# A nanobody against a bacterial DUF4911 domain-containing protein

Target, the DUF4911 domain-containing protein: MIFKLIDDNKKVKMVKKYYKLKRKDISIIQFIIEGYEGMATVTTTDPRAAIIQVSIIPDFLSEIKNVINDLKNKYQMEEINYPEKQQQV

Starting nanobody, numbered sequentially along the chain: QVQLVESGGGSVQAGGSLRLSCAASGNISSIQTMGWFRQGPGKEREGVASITTRFDITYYTDSVKGRFTISQDNAKNTIYLQMNSLKPEDTAMYFCAGALRMPFPGRGPSRFDYWGRGTQVTVSS

Co-folded model of the target and the binder:
């Protein structure tokens, strides 16, 4: 059975959010967020600046936002805009 | 083997408060999430609140947000549910649950691995 590529590519579109952290907190924040298996993943986009990307399955966006809001009470986390500028160079 | 034992249920008039406790014992080091579910007469078991044991991250379903507070005392391996401003709709058997992963209770009970026997909460009008 061949999967319709165009239609199915639009069905699973991850929500990407970017955060600046303290460098020492990258490991624990990644560990916490990725503990929510099948809902979100974390990639370190810039290890020197301590910028991470959180890729969230849209169905779990509200729950993962709740997790991140709770983490902001415990860690310095600042949502930032588009590291996509770095992809153009 | 894991045992979860609830206590603190009872009867209260609407507007009142109750505090539930759940003591965990046995091989509990693998439990990452503890939570509360409830089941009213003729209804399916529904999630109420959860807390991650290592990180203290809490989650509440919309129907209890602002009225119920989940907390933990890790030295006693116990979680609590402080229930304020109780309504007749809160009448249910309340179950403590534990999970090896970090599920959300709003997605139903199937991802929780361990269960207590429940404690009855009855709210009269």
């Amino acid at each position: 059975m061949i999967f319709k590529l165009i239609d199915d590519n639009k069905k699973v579109k991850m929500v990407k959010k970017y955060y600046k952290l303290k460098r020492k907190d990258i490991s624990i924040i990644q560990f916490i967020i990725e503990g929510y298996e099948g809902m979100a993943t974390v990639t370190t986009t810039d290890p020197r600046a301590a910028i991470i990307q959180v890729s969230i399955i849209p169905d779990f966006l509200s729950e993962i936002k709740n997790v991140i809001n709770d983490l902001k009470n415990k860690y310095q986390m600042e949502e930032i805009n588009y590291p996509e500028k770095q992809q153009q160079v | 083997q894991v045992q979860l034992v609830e206590s603190g249920g009872g009867s209260v008039q609407a507007g009142g408060s109750l505090r539930l406790s759940c003591a965990a014992s046995g091989n509990i080091s693998s439990i990452q999430t503890m939570g509360w579910f409830r089941q009213g007469p003729g209804k399916e078991r529904e999630g109420v609140a959860s807390i991650t044991t290592r990180f203290d991250i809490t989650y509440y379903t919309d129907s209890v947000k602002g009225r119920f507070t989940i907390s933990q005392d890790n030295a006693k391996n116990t979680i609590y549910l402080q229930m304020n401003s109780l309504k007749p709709e809160d009448t249910a058997m309340y179950f403590c649950a534990g999970a090896l992963r970090m599920p959300f209770p709003g997605r139903g009970p199937s991802r929780f691995d361990y269960w207590g026997r429940g404690t009855q909460v009855t709210v009269s009008s």

All structures and outcomes here are computed predictions, not experimental measurements.

## CDR2 and CDR3 across the target's helices and loops

Step 1 swaps Ile57→Tyr in the nanobody's CDR2, where isoleucine rests against target Val67, Asp70 and Leu71. Relative to the starting design, the first baseline, the swap is predicted to strongly disfavor complex formation. No reliable bound arrangement emerges, perhaps because the ring is too bulky for this spot.

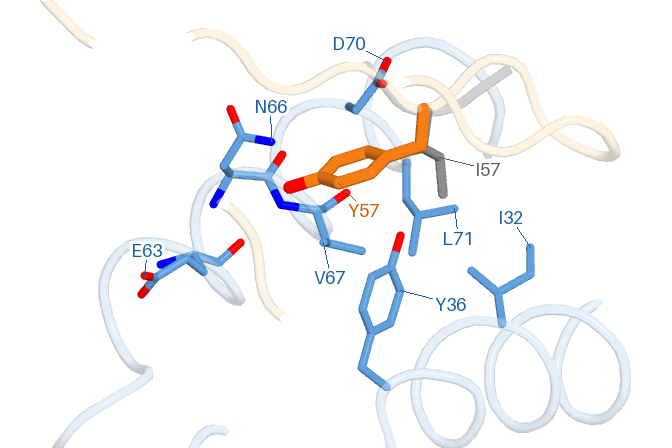
Ile57→Tyr overlaid on the earlier pose near target Val67, Asp70 and Leu71, with the old side chain gray, the new one orange and target residues blue. Only one of the repeated predictions is pictured each time, with dashes for its possible hydrogen bonds; a bond that most other predictions lack is treated as absent in the text.

Step 2 combines Asp56→Tyr in CDR2 with Arg107→Ser in CDR3. Asp56 grazes target Asp70 and Lys74. Arg107 forms salt bridges with target Asp59 and Glu63, hydrogen-bonds to the Asp59 backbone and lies against Phe60. The variant shows greatly reduced predicted binding and cannot be placed with confidence. Losing a positive charge at an acidic patch is a plausible cause, though either swap could contribute.

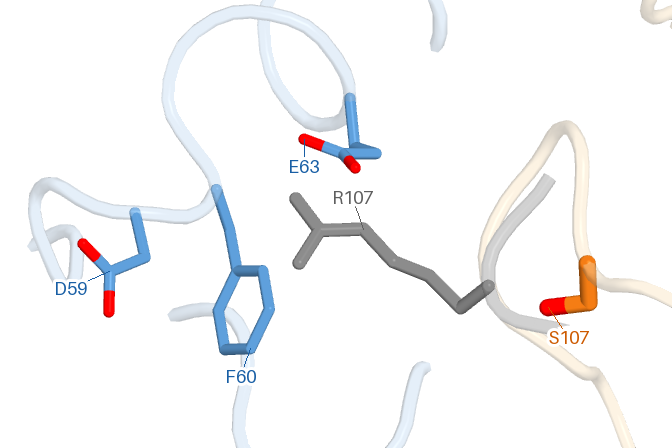
Arg107→Ser beside target Asp59, Phe60 and Glu63.

Step 3 makes Met102→Leu and Phe104→Arg in CDR3. Methionine covers target Gly35 and Tyr36, while phenylalanine nestles among target Tyr36, Met39, Glu63 and Val67. If both swaps are made, binding is expected to be far poorer. The pose becomes uncertain. Arginine may fit badly in this largely nonpolar site, but its effect is not isolated.

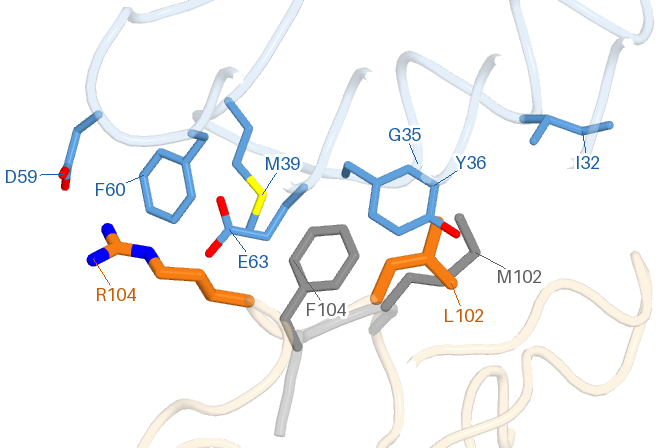
Met102→Leu and Phe104→Arg overlaid on the earlier pose near target Gly35, Tyr36, Met39 and Glu63.

Step 4 pairs Phe55→Arg with Arg107→Ser. The CDR2 phenylalanine lies on target Ile28, Phe31 and Ile32, and Arg107 engages the acidic patch. For this variant, the predicted strength of binding shrinks sharply, with no dependable pose. Putting charge on a hydrophobic surface and removing salt bridges could both be costly.

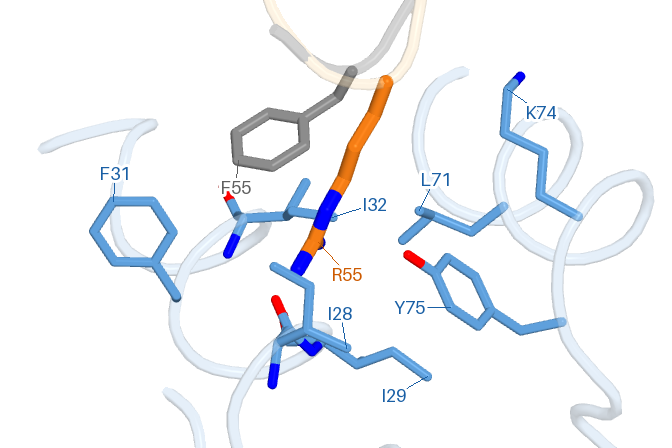
Phe55→Arg overlaid on the earlier pose near target Ile28, Phe31 and Ile32.

## CDR3 and the target's acidic residues

Step 5 swaps Gly106→Thr, at a CDR3 position with no lasting target contact. Relative to the baseline, it is predicted to favor complex formation, and it is carried forward. Threonine only brushes target Glu63, so the gain may owe more to restraining a flexible loop than to direct contact.

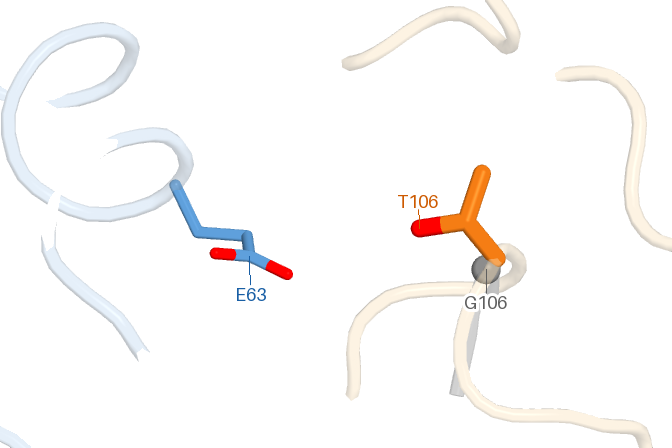
Gly106→Thr beside target Glu63.

Step 6 combines Arg101→Lys, at a CDR3 salt bridge to target Glu37, with Phe104→Tyr in the site between target Tyr36 and Val67. The variant shows much weaker predicted binding, and its placement is unreliable. Although both swaps are conservative, lysine's shorter reach or tyrosine's added hydroxyl may be enough to spoil the fit.

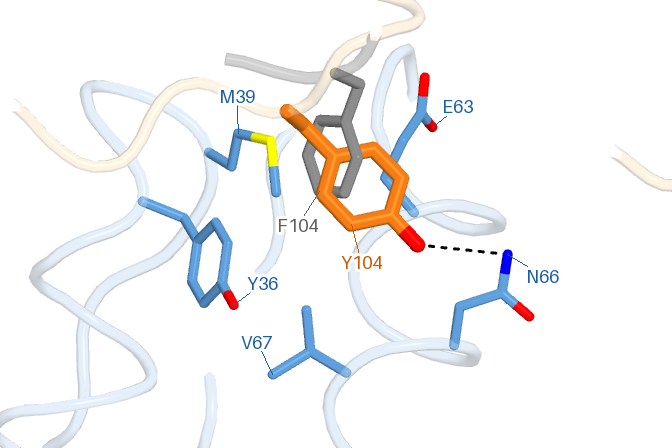
Phe104→Tyr among target Tyr36, Met39, Glu63 and Val67.

Step 7 makes Thr52→Ser and Arg107→Trp. The CDR2 threonine lightly touches target Tyr36, and the arginine bridges target Asp59 and Glu63. With these swaps, binding is expected to be far poorer. No convincing complex forms in the model. Tryptophan offers ample surface but no charge, which may matter more here.

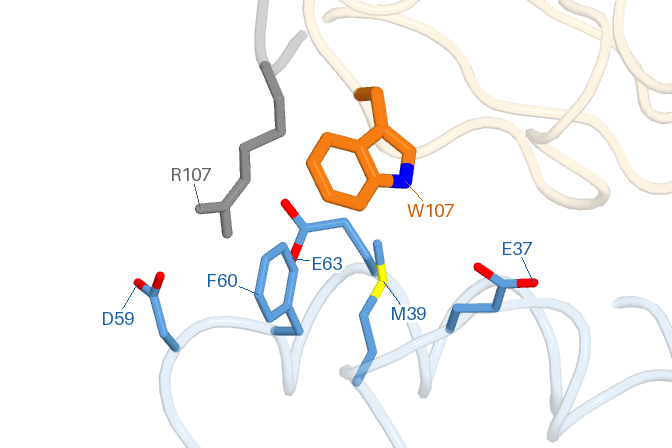
Arg107→Trp overlaid on the earlier pose near target Asp59, Phe60 and Glu63.

## The two target helices and the neighboring loops

Step 8 pairs Phe55→Met with Thr58→Arg in CDR2. Phe55 now contacts target Phe31 and Ile32, and Thr58 makes backbone hydrogen bonds with target Asn66 and Asp70. The predicted strength of binding falls steeply. Methionine keeps the same neighbors, arginine adds a salt bridge to Asp70, and nanobody Asp56 pairs with target Lys74. However, the bond to Asn66 disappears, as does the bridge from nanobody Arg101 to target Glu37. The new charge pairs apparently cannot offset the disturbance.

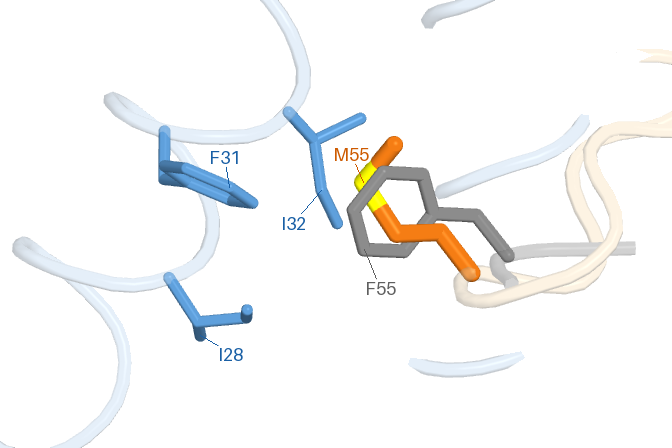
Phe55→Met against target Ile28, Phe31 and Ile32.

Step 9 swaps Arg107→Phe alone, at the patch of target Asp59, Phe60 and Glu63. Relative to the baseline, it is predicted to strongly disfavor complex formation, and the pose is unresolved. This isolates position 107 and suggests that nonpolar contact cannot replace arginine's charge and hydrogen bonding.

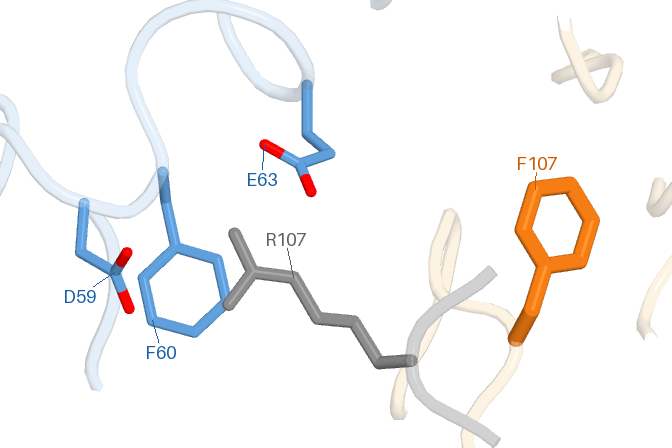
Arg107→Phe overlaid on the earlier pose near target Asp59, Phe60 and Glu63.

Step 10 swaps Phe104→Leu, where the ring meets target Tyr36, Met39, Glu63 and Val67. The variant shows greatly reduced predicted binding. Leucine reaches the same residues, but contacts shift elsewhere: nanobody Ile57 leaves target Val67 and meets Lys74, and Thr58 loses its bond to target Asn66. A broad, flat ring probably fills the site better and helps seat CDR2.

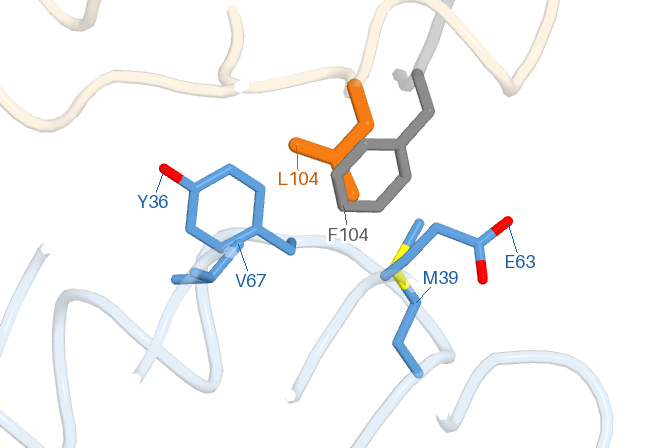
Phe104→Leu among target Tyr36, Met39, Glu63 and Val67.

Step 11 combines Phe55→Leu, on target Phe31 and Ile32, with Thr58→Ser, where the backbone bonds to target Asn66 and Asp70. If both are made, binding is expected to be much poorer. The model finds no trustworthy arrangement. Lost aromatic surface or a looser backbone could be responsible.

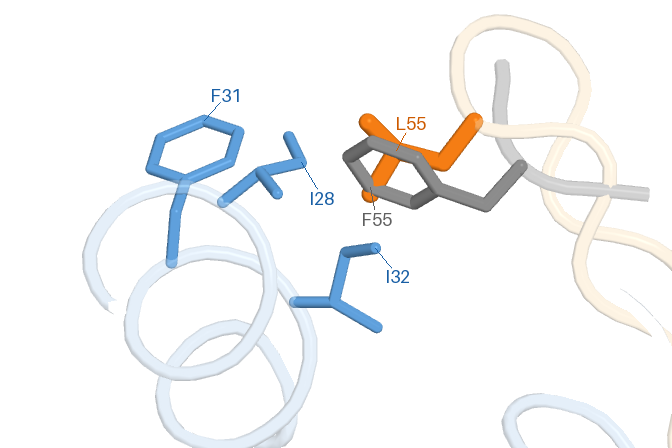
Phe55→Leu against target Ile28, Phe31 and Ile32.

Step 12 makes Thr58→Pro and Pro103→Gly. Thr58 has its backbone bonds to target Asn66 and Asp70, while Pro103 in CDR3 has no consistent target contact. For this variant, the predicted strength of binding grows, and both swaps join the baseline. Proline, lacking a backbone NH, keeps only the bond to Asn66, and glycine skims target Tyr36. Nanobody Phe55 gains a backbone hydrogen bond to target Lys74, and Thr106 gains a hydrogen bond to target Glu63. Stiffening CDR2 while freeing CDR3 may help the loops settle, though neither swap can be credited alone.

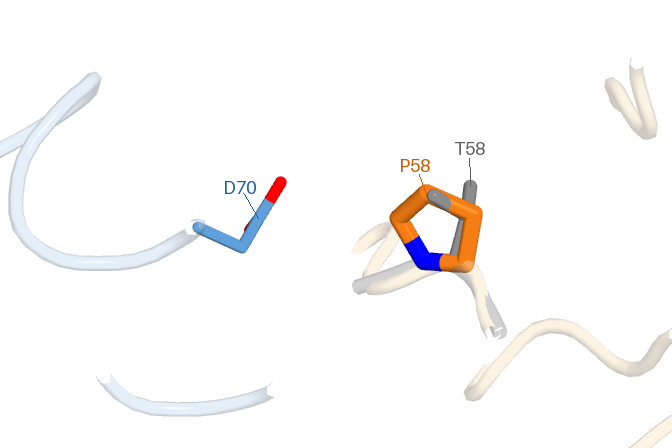
Thr58→Pro beside target Asp70.

## The surface around target Glu63 and Val67

Step 13 swaps Phe104→Asp, amid target Tyr36, Met39, Glu63 and Val67. Relative to the baseline, it is predicted to strongly disfavor complex formation, leaving no well-defined pose. Aspartate probably leaves the site underfilled while bringing negative charge close to Glu63.

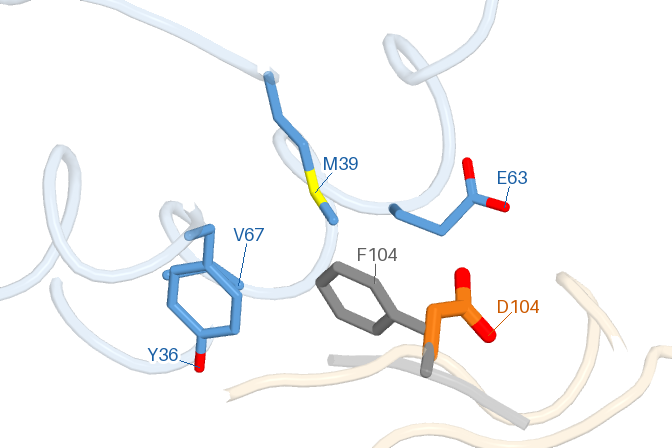
Phe104→Asp overlaid on the earlier pose among target Tyr36, Met39, Glu63 and Val67.

Step 14 revisits Phe104→Leu at that same site, now on the baseline carrying Pro58 and Gly103. The variant shows much weaker predicted binding. Leucine again keeps the ring's neighbors, and nanobody Ile57 again leaves target Val67. Arg54 in CDR2 also loses target Phe31. The repeat suggests that hydrophobicity without the ring's shape is insufficient.

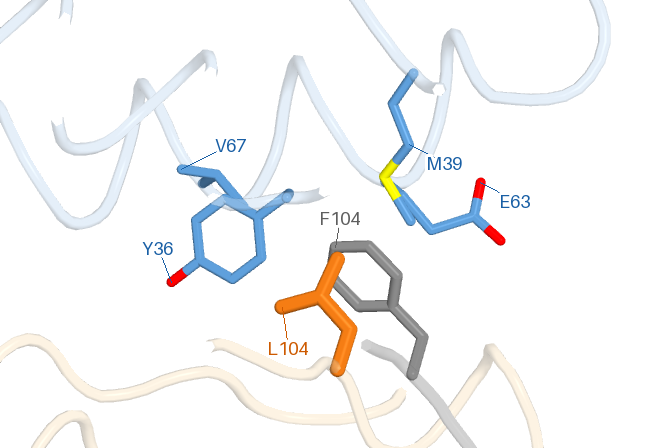
Phe104→Leu among target Tyr36, Met39, Glu63 and Val67.

Step 15 pairs Tyr59→Phe with Pro105→Val. The CDR2 tyrosine leans on target Glu63 and Asn66, while the CDR3 proline makes no regular target contact. With these swaps, binding is expected to be better, and both are kept. Phenylalanine retains tyrosine's partners and valine stays clear of the target, so the contacts do not explain the gain. The hydroxyl appears dispensable.

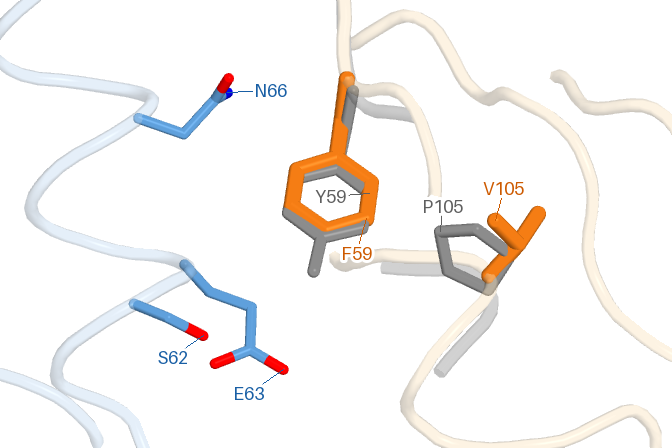
Tyr59→Phe and Pro105→Val near target Ser62, Glu63 and Asn66.

## CDR2 along the helix from Glu63 to Lys74

Step 16 combines Arg54→Tyr, where arginine rests on target Phe31, with Phe59→Leu, beside target Glu63 and Asn66. The predicted strength of binding drops sharply. Tyrosine makes no persistent contact, while leucine keeps its neighbors. Nanobody Arg107 regains bonds to target Asp59 that the baseline lacks, but these apparently cannot make up for losing the Phe31 contact, the ring at 59, or both.

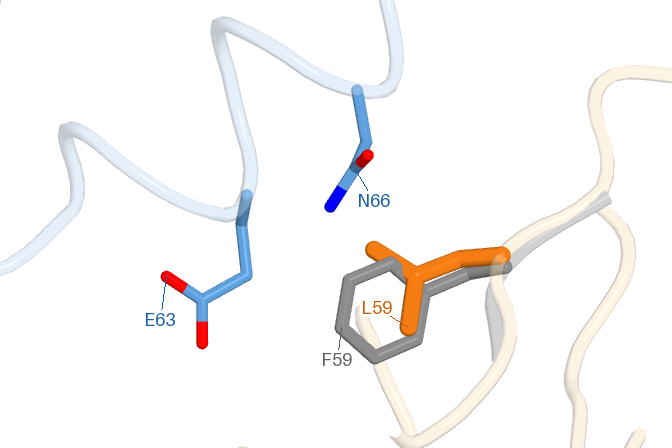
Phe59→Leu beside target Glu63 and Asn66.

Step 17 swaps Asp56→Glu, at a residue that now makes a backbone hydrogen bond with target Lys74. Relative to the baseline, it is predicted to disfavor complex formation, though less severely than the earlier setbacks. That bond survives, but nanobody Thr52 loses a hydrogen bond to target Tyr36. The longer side chain may nudge CDR2 out of position.

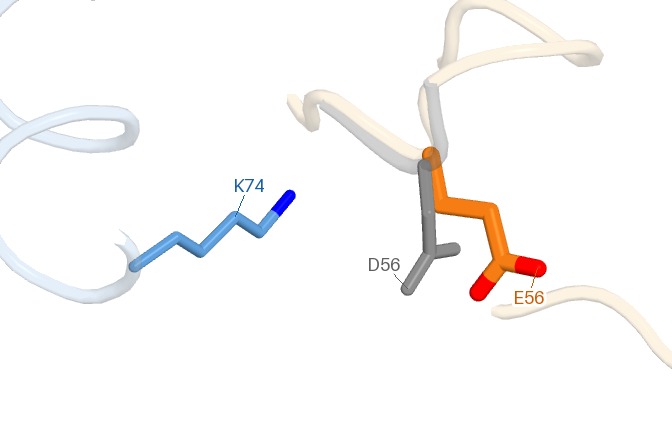
Asp56→Glu beside target Lys74.

Step 18 makes Phe59→His, beside target Glu63 and Asn66, and Phe104→Leu, between target Tyr36 and Val67. The variant shows greatly reduced predicted binding. Histidine trades Glu63 for a hydrogen bond to target Asp70, leucine keeps only Glu63, and nanobody Thr52 and Ile57 lose target Tyr36 and Val67, respectively. Leucine is already costly alone, so histidine's share is unclear.

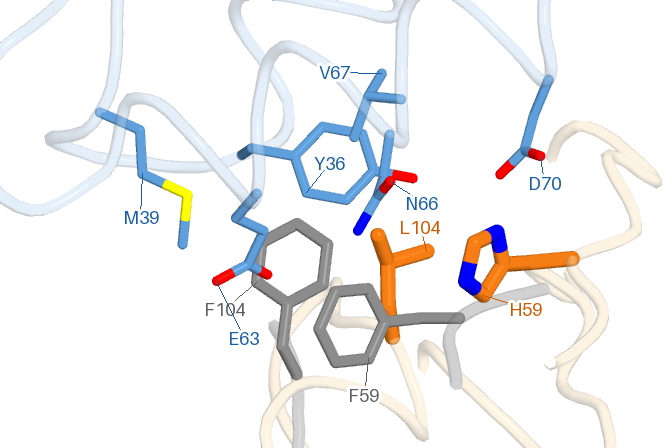
Phe59→His and Phe104→Leu near target Tyr36, Met39, Glu63, Asn66, Val67 and Asp70.

Step 19 pairs Pro58→Asp, at the backbone bond to target Asn66, with Phe104→Met, in the site lined by target Tyr36, Met39, Glu63 and Val67. If both are made, binding is expected to be far poorer. Aspartate's backbone bonds to target Asp70 instead, bringing like charges together, and methionine misses Val67. Repulsion and incomplete filling probably both contribute.

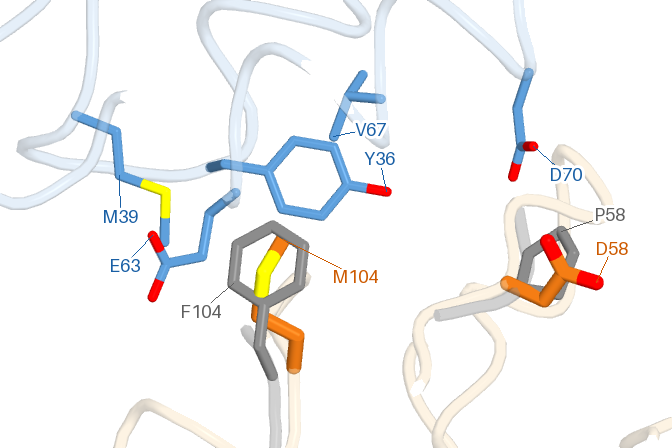
Pro58→Asp and Phe104→Met near target Tyr36, Met39, Glu63, Val67 and Asp70.

## What the target wants from a binder

The best design comes from step 15 and carries Thr58→Pro, Tyr59→Phe, Pro103→Gly, Pro105→Val and Gly106→Thr. Its interface is confidently modelled, and its predicted binding is far better than that of the start.

Final nanobody: QVQLVESGGGSVQAGGSLRLSCAASGNISSIQTMGWFRQGPGKEREGVASITTRFDIPFYTDSVKGRFTISQDNAKNTIYLQMNSLKPEDTAMYFCAGALRMGFVTRGPSRFDYWGRGTQVTVSS

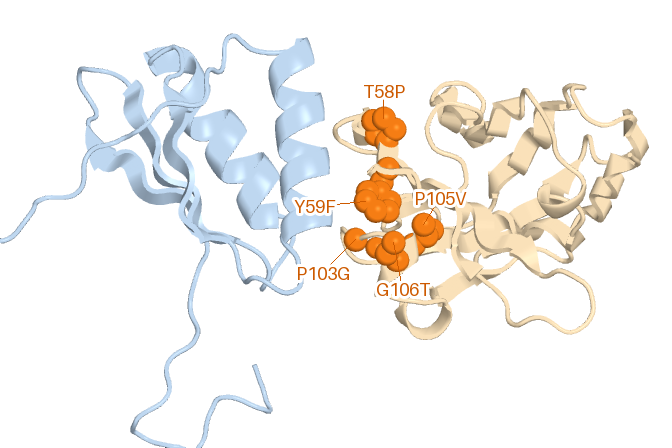
The final complex, with the target pale blue, the nanobody pale orange and side chains that differ from the start as orange spheres.

The predictions favor keeping three nanobody residues, each supported by single swaps: Phe104, a flat nonpolar ring among target Tyr36, Met39, Glu63 and Val67; Arg107, a positive charge by target Glu63 and Phe60; and Ile57, a compact hydrophobic group against target Val67. Paired swaps suggest, less firmly, keeping Phe55 on target Phe31 and Ile32, Arg54 on Phe31, Arg101 at target Glu37, Met102 over target Gly35 and Tyr36, and a phenyl ring at 59.

The predicted gains come from adjusting the loops around these anchors, with threonine at 106, proline at 58 together with glycine at 103, and phenylalanine at 59 together with valine at 105. The predictions argue against smaller or charged residues at 104, uncharged ones at 107, a bulky ring at 57, a longer acid at 56 and, tentatively, charge at 58. A new salt bridge or hydrogen bond is no assurance of better predicted binding when established contacts are lost along the way.